The binder covers a largely helical surface of a rubrerythrin diiron-binding domain-containing protein from an unclassified Spirochaetota bacterium, where charged side chains surround a few nonpolar patches. All structures and binding outcomes here are computed predictions, with nothing measured in the laboratory.

Target sequence: MDLKKAFGVAMKGEIEGRELYRAAADRTNDKKAKEVFMYLAEEEDRHFETLKAMYNSYSSEGKLKIPEMPRIVRFDDASSPIFSRDFKKRIGEKHFEMSALSLALRLENDSVQYYAKMAKESDNSGLKDFFNRLSQWEKDHYDAIYAEISYLEDEYYAENHFAPF

Starting binder, 83 residues: DEGDLRFRLRMVRAKVKGELVELGASDEEIDKVMSEIKERERRGDIEELIEDLEEAVEEFDKSKDSSVDNFIKILAKFILKKR

In silico complex, binder last:
């Protein structure tokens, strides 16, 4: 496994995710949604900075410095709702937010698969654990966003009795 | 509309920056490229800038030379063209 390439691809993905969430936060008028998007952007930025530090250390010193990863805040935690009920009602009327969330699902799924692959290919147990934890972080994000989109789609169909695809 | 174009530009800029990072470009190289993109953005015609950046990424993806120098050369070709 080429670790410099692995970290480079990872950093690229984190930049794209971060900027997506920042762009979504900039465009939404819902205060709760903006806070959620900014939270997700900050999480992606932390992932990027961690990967960059590891990349630099490995490139200059040949050392893997595997950081302690903080506990994941799960979206399905009862104390941590993702979107306000008011936002959920309005998002069915807002093409942009649904498009941004759909793109987010694709990027999160790509990240889940990428990190799982890197974990499988890692011979170093610490690095394997690191990539597995990143994969699980992105999976938690994916699952929470998917649940919100699915809930909104079900409510839209129920309200309209017919849903053109 | 203006909002959609700015969103698209932000995403293609993120893709360009991500590619530079993946290729191992220095911070100085990245800053220079991103500054040139921002200067082009200030001149207007955001849709044309988006298309130029997308074509640059596509041309690089088809290239056999995967070096950072080649990507920067391709980007300069598309970003610095005159209207």
């Amino acid at each position: 496994m080429d670790l410099k390439k692995a970290f480079g691809v990872a950093m690229k993905g984190e930049i794209e995710g971060r900027e997506l969430y920042r762009a979504a936060a900039d465009r939404t008028n819902d205060k709760k949604a903006k806070e959620v998007f900014m939270y997700l952007a900050e999480e992606e930025d932390r992932h990027f900075e961690t990967l960059k530090a590891m990349y630099n250390s490995y490139s200059s010193e040949g050392k893997l410095k595997i950081p302690e990863m903080p506990r994941i805040v799960r979206f399905d935690d009862a104390s941590s709702p993702i979107f306000s009920r008011d936002f959920k009602k309005r998002i069915g009327e807002k093409h942009f937010e649904m498009s941004a969330l759909s793109l987010a699902l694709r990027l999160e799924n790509d990240s889940v698969q990428y990190y799982a692959k890197m974990a499988k290919e890692s011979d170093n147990s610490g690095l394997k654990d690191f990539f597995n934890r990143l994969s699980q972080w992105e999976k938690d994000h994916y699952d929470a966003i998917y649940a919100e989109i699915s809930y909104l789609e079900d409510e839209y169909y129920a309200e309209n009795h017919f849903a053109p695809f | 509309d203006e909002g959609d174009l700015r969103f698209r530009l932000r995403m293609v800029r993120a893709k360009v920056k991500g590619e530079l990072v993946e290729l191992g470009a220095s911070d100085e190289e990245i800053d220079k490229v991103m500054s040139e993109i921002k200067e082009r953005e200030r001149r207007g015609d955001i849709e044309e800038l988006i298309e130029d950046l997308e074509e640059a990424v596509e041309e690089f993806d088809k290239s056999k030379d995967s070096s950072v120098d080649n990507f920067i050369k391709i980007l300069a070709k598309f970003i610095l063209k005159k209207r």

The binder's first helix makes nearly all the starting contacts, lying along the target from Gly8 to Arg27. Each mutant is made from the best design so far and compared with it. Mutations always refer to the binder.

## Position 15

How would you characterise the effect of Lys15→Gly on binding?

It is unfavourable: predicted binding suffers. This first-helix lysine only grazes the target's Glu16, and glycine only grazes Lys12 and Glu16, so contacts explain little. Glycine may loosen the helix or forfeit a weak attraction between opposite charges. Lys15 stays.

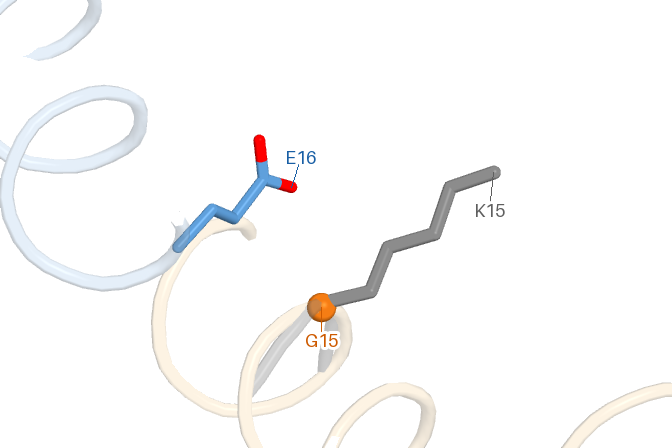
Lys15→Gly near the target's Glu16, with the old side chain gray, the new residue orange and target residues blue. Dashes in these pictures mark polar contacts in a single prediction; the text goes by what most predictions agree on, which may be fewer bonds.

## Position 21

How would binding shift if the binder took on Val21→Trp?

It would likely weaken greatly, and the mutant has no reliable predicted placement. Val21, late in the first helix, rests against the target's Met11 and Ile15. That nonpolar patch suits a compact hydrocarbon side chain and probably cannot accommodate tryptophan's double ring. Valine is kept.

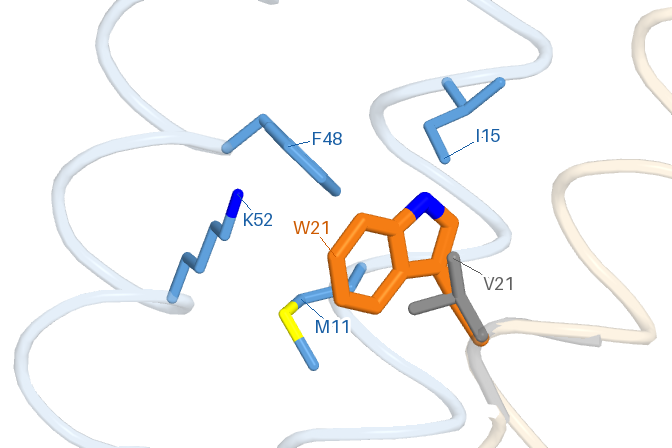
Val21→Trp with the target's Met11, Ile15, Phe48 and Lys52.

## Position 22

Is it true or false that Glu22→Leu would cost the binder some binding?

False; predicted binding is retained. Glu22 lies against the target's Gly8, Val9 and Lys12 and forms a salt bridge with that lysine. Leucine loses the bridge but covers the same three residues, suggesting that packing can serve here without the charge. With no gain, Glu22 stays.

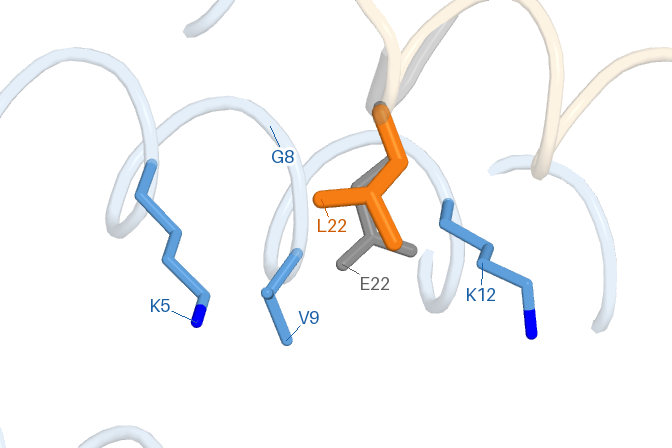
Glu22→Leu with the target's Lys5, Gly8, Val9 and Lys12.

## Position 10

What effect does Arg10→Thr have?

Predicted binding is essentially unaltered. Midway along the first helix, Arg10 forms salt bridges with the target's Glu19 and Asp26 and touches Ala23 and the similarly charged Arg22. Threonine keeps only the Ala23 contact. Relief from repulsion may offset the lost bridges, or such surface bridges may be worth little. The mutation is not adopted.

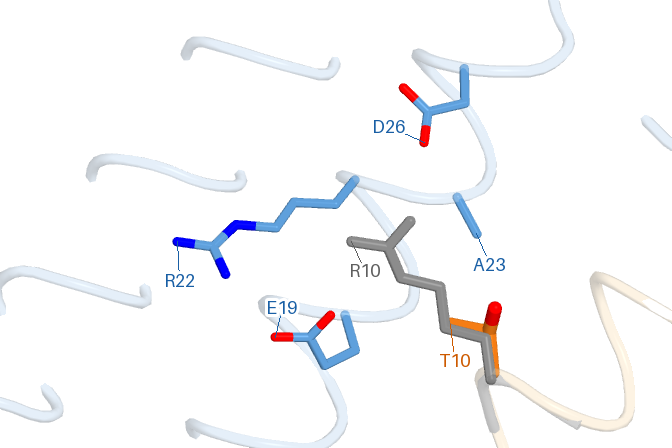
Arg10→Thr with the target's Glu19, Arg22, Ala23 and Asp26.

## Positions 14, 15, 18 and 22

How would binding respond to Ala14→Gly, Lys15→Glu, Gly18→Thr and Glu22→Ile together?

It would likely fall sharply, with no dependable model of the complex. Beforehand, Ala14 and Glu22 pack against the target, while Lys15 and Gly18 skim it. Glutamate at 15 could repel the target's Glu16, and threonine at 18 could crowd Lys12 and Ile15, but no single cause is isolated. All four are dropped.

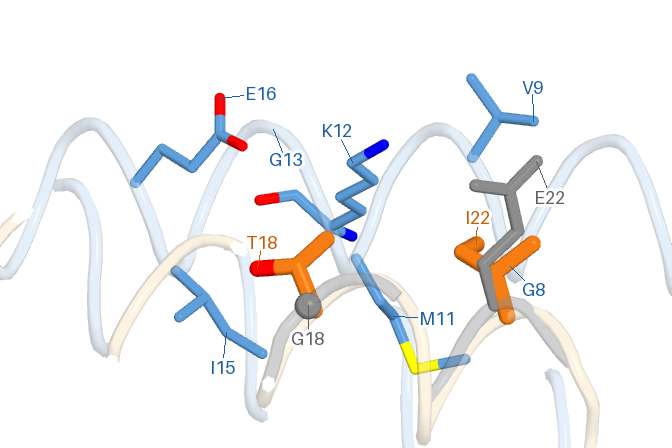
Glu22→Ile and Gly18→Thr, overlaid on the earlier pose, with target residues including Val9, Lys12 and Ile15.

## Position 18

Is it true that Gly18→Trp would cost some binding?

Yes, much of the predicted binding is lost, along with any well-defined pose. Gly18 lightly touches the target's Lys12 and Ile15. Light contact need not mean spare room: having no side chain may be what lets the helix lie close, which also fits the mutant containing threonine here. Glycine remains.

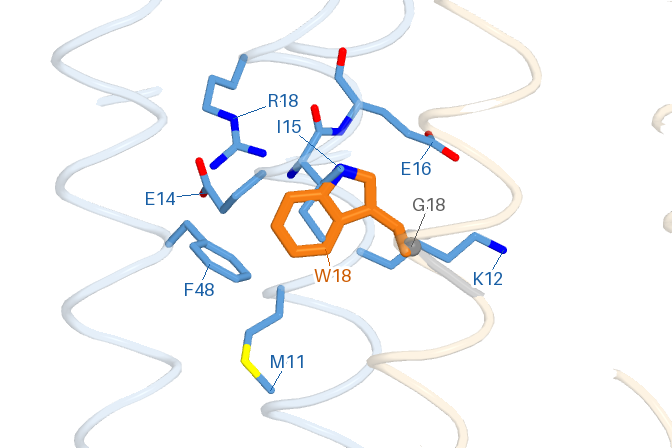
Gly18→Trp, overlaid on the earlier pose, with target residues including Lys12, Ile15 and Glu16.

## Positions 4, 10, 14 and 19

How would you describe the combined effect of Asp4→Trp, Arg10→Lys, Ala14→His and Glu19→Gln?

It is strongly unfavourable to predicted binding, and the binder's placement becomes uncertain. The mutations remove Asp4's salt bridge to the target's Arg27 and the binder Glu19's bridge to Lys12. They also put a ring where little Ala14 meets the target's own Glu19. Crowding is plausible, though blame cannot be assigned. None is kept.

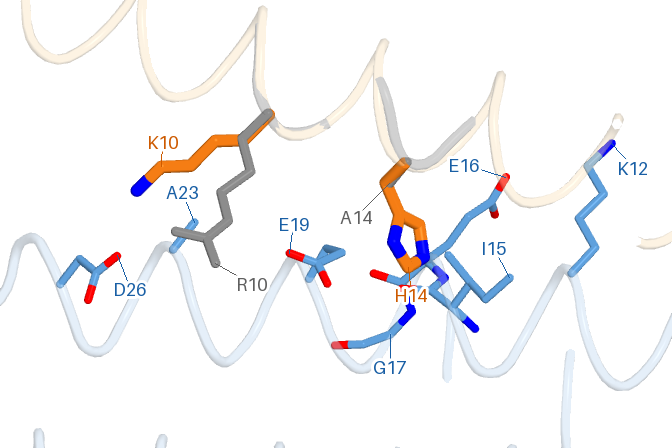
Arg10→Lys and Ala14→His, overlaid on the earlier pose, with target residues including Glu16, Glu19 and Asp26.

## Position 19

Which way would binding move with Glu19→Thr?

It would probably strengthen. The binder's Glu19 forms a salt bridge with the target's Lys12, whereas threonine barely reaches that lysine, so the contacts do not explain the gain. Perhaps a second acid is superfluous when the binder's Glu22 already pairs with Lys12. This mutant becomes the best design so far.

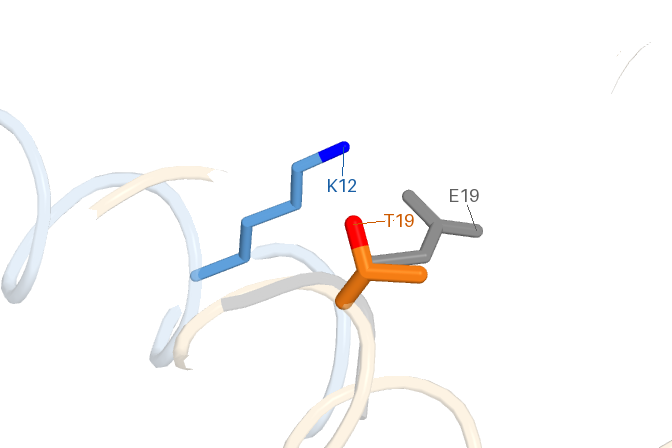
Glu19→Thr beside the target's Lys12.

## Positions 3, 10, 11 and 17

Would Gly3→Ala, Arg10→Gln, Met11→Leu and Lys17→Gln together cost some binding?

No; the mutant gains predicted binding. Ala3 packs against the target's Arg27, where glycine made a backbone hydrogen bond. Gln10 trades two salt bridges for a hydrogen bond to the target's Glu19 and still touches Ala23. Leu11 takes over methionine's nonpolar contact with Leu20. Gln17 rests on Ile15, whereas lysine sat near the positive Arg18.

Less repulsion and a steadier helix may both help, but no mutation can be credited alone. All four are carried forward with Thr19.

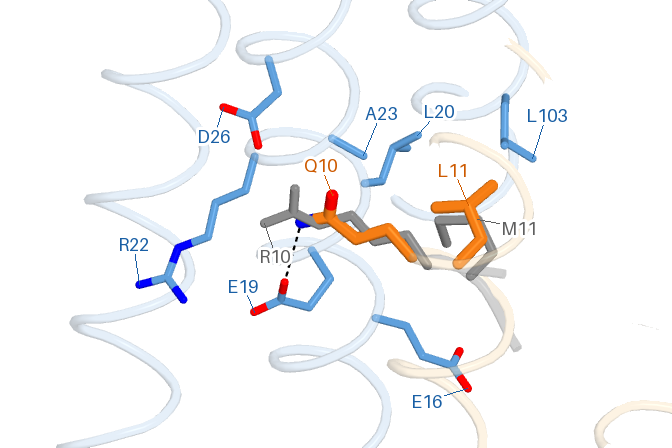
Arg10→Gln and Met11→Leu with target residues including Glu19, Leu20, Ala23 and Asp26.

## Positions 1, 3, 14 and 17

What is the effect of combining Asp1→Asn, Ala3→Met, Ala14→Glu and Gln17→Met?

Predicted binding suffers badly, and no pose can be trusted. Asp1, in the opening loop, has no steady target contact; Ala3 and Gln17 touch the target's Arg27 and Ile15. Replacing Ala14 puts a larger, negative side chain against the target's Glu19, a likely but unproven source of trouble. The set is discarded.

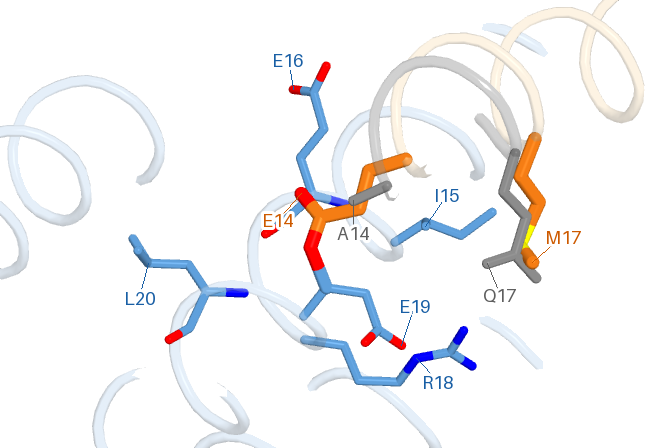
Ala14→Glu and Gln17→Met with the target's Ile15, Glu16, Arg18, Glu19 and Leu20.

## Positions 3, 4, 14 and 22

How would binding shift with Ala3→Phe, Asp4→Ile, Ala14→Asn and Glu22→Leu?

It would likely weaken greatly, leaving the binding arrangement unresolved. Leu22 was tolerated alone in the starting design, so suspicion falls more on the others. Phe3 adds bulk beside the target's Arg27, Ile4 cannot form a salt bridge with it, and Asn14 may crowd the target's Glu19. None is retained.

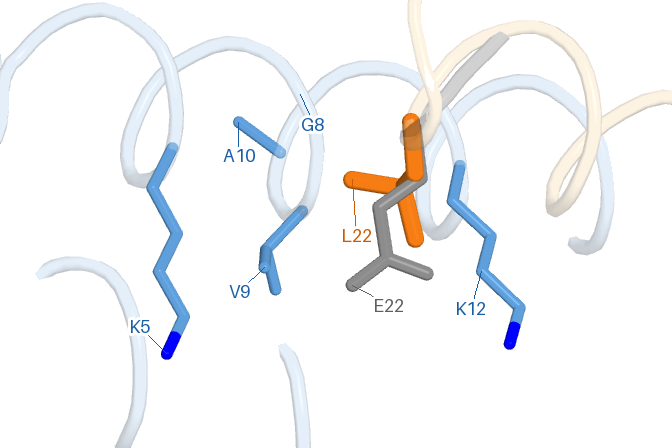
Glu22→Leu, overlaid on the earlier pose, with target residues including Gly8, Val9 and Lys12.

## Position 77

Is it true or false that Lys77→Asp would cost some binding?

False; predicted binding holds. The position lies in the binder's fourth helix, where neither residue makes steady contact with the target, which probably explains why reversing the charge matters so little. Lys77 stays.

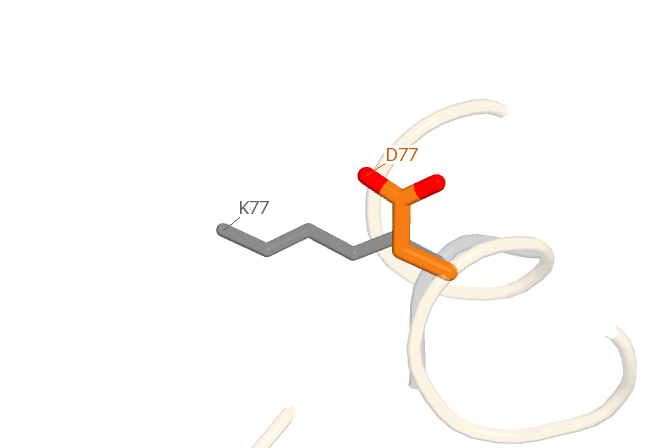
Lys77→Asp, with no target residue close enough to draw.

## Position 14

How would you characterise Ala14→Gly on its own?

It is neutral: predicted binding is about the same. Alanine packs against the target's Glu19; glycine brushes Ile15, Glu16 and Glu19, while the binder's Gln17 gains a hydrogen bond to Arg18. Shrinking this residue is tolerated, so glycine here probably does not explain the earlier four-mutation loss by itself. Alanine is kept.

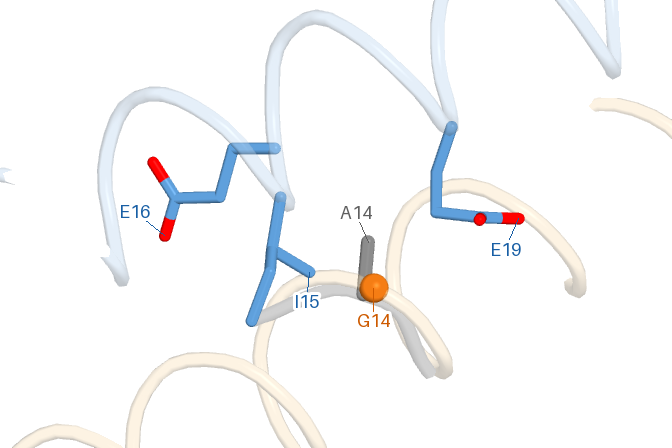
Ala14→Gly with the target's Ile15, Glu16 and Glu19.

## Position 69

How would binding change with Asp69→Glu?

It would probably not shift. The mutation lengthens an acidic side chain in the fourth helix without altering its charge, and neither version steadily touches the target. It is not carried forward.

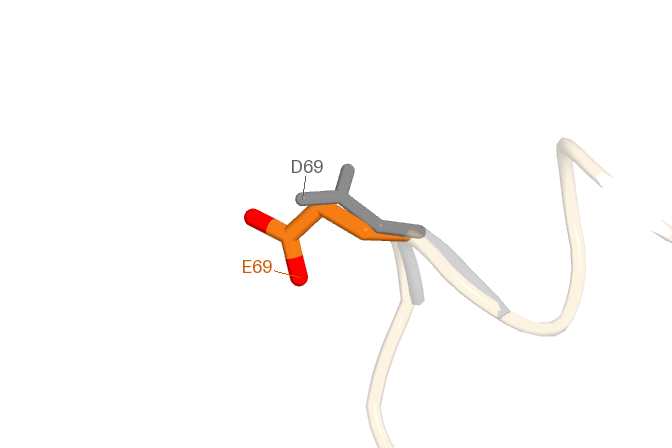
Asp69→Glu, with no target residue near enough to show.

## Positions 7, 10, 11 and 17

Is it true that Phe7→Asp, Gln10→Arg, Leu11→Met and Gln17→Met would cost some binding?

Yes, predicted binding declines. Phe7 covers the target's Leu20, Ala23 and Phe96. Aspartate still touches Phe96 and gains a salt bridge to Arg27, but loses the other two contacts. Arg10 regains its bridges to the target's Glu19 and Asp26, while Met11 and Met17 maintain packing on Leu20 and Ile15.

Extra salt bridges thus bring no net benefit. Losing the aromatic ring over a nonpolar patch is a plausible cause, though undoing two mutations from an improved design could also matter. The set is dropped.

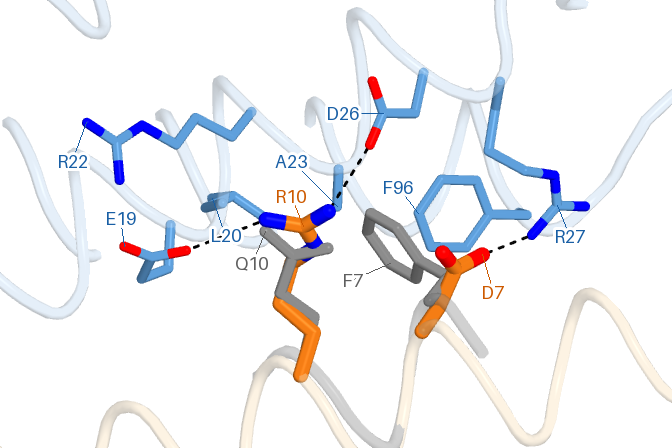
Phe7→Asp and Gln10→Arg with target residues including Glu19, Leu20, Arg27 and Phe96.

## Position 75

What effect does Leu75→Val have?

Predicted binding is practically unchanged. This fourth-helix position has no lasting contact with the target before or after, and the smaller nonpolar side chain apparently leaves the binding face undisturbed. Leu75 remains.

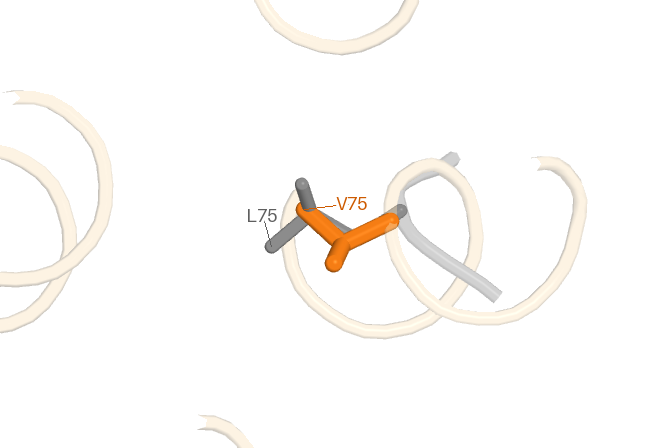
Leu75→Val, with no target residue within drawing range.

## Positions 4, 10, 11 and 22

How would binding respond to Asp4→Asn, Gln10→Leu, Leu11→Phe and Glu22→Asp?

It would likely drop steeply, with no convincing bound arrangement. Asn4 lacks the charge that pairs with the target's Arg27, and Leu10 cannot hydrogen-bond through its side chain to the target's Glu19. Phe11 may crowd Leu20, and Asp22 has less reach toward Lys12. Their effects cannot be separated, and none is adopted.

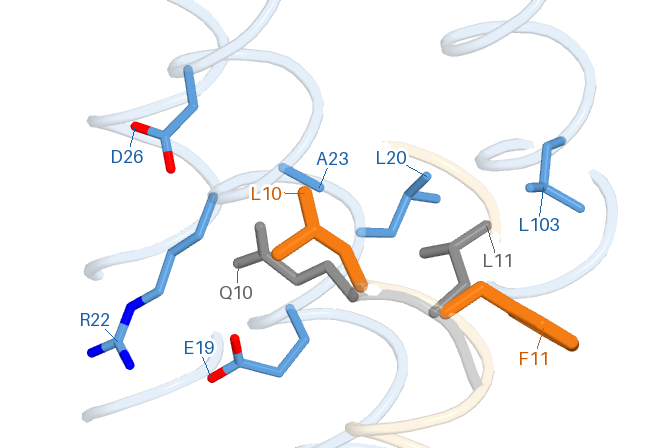
Gln10→Leu and Leu11→Phe, overlaid on the earlier pose, with target residues including Glu19, Leu20 and Leu103.

## The resulting design

The best design overall carries Gly3→Ala, Arg10→Gln, Met11→Leu, Lys17→Gln and Glu19→Thr. It is predicted to bind far better than the starting design, with a confidently modelled interface in which Thr19 hydrogen-bonds to the target's Lys12.

Final sequence: DEADLRFRLQLVRAKVQGTLVELGASDEEIDKVMSEIKERERRGDIEELIEDLEEAVEEFDKSKDSSVDNFIKILAKFILKKR

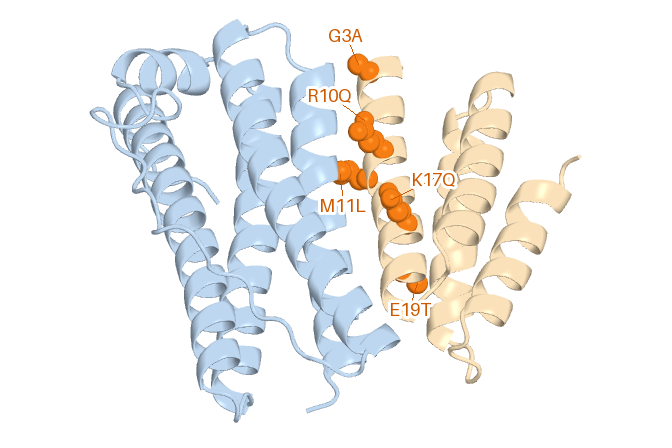
The whole final complex, with the target pale blue, the binder pale orange and side chains that differ from the start as orange spheres.

## What this target wants

The predictions favor a close-lying first helix with well-fitted nonpolar side chains: Phe7 over the target's Leu20, Ala23 and Phe96, Leu11 on Leu20, and compact Val21 on Met11 and Ile15. They also favor glycine at binder position 18 and alanine or glycine at 14. Every mutant enlarging 14, 18 or 21 fares far worse, although only tryptophan at 18 and 21 is tested alone.

Along the polar edges, the predictions favor threonine over glutamate at binder position 19 and, as a group with Ala3 and Leu11, neutral glutamines at 10 and 17. Position 22 accepts glutamate or leucine. Asp4 pairs with the target's Arg27 and second-helix Asp27 with Lys52, though neither bridge is tested separately.

The models argue against adding bulk at the tight positions, replacing Lys15 with glycine, or assuming that more salt bridges mean stronger binding.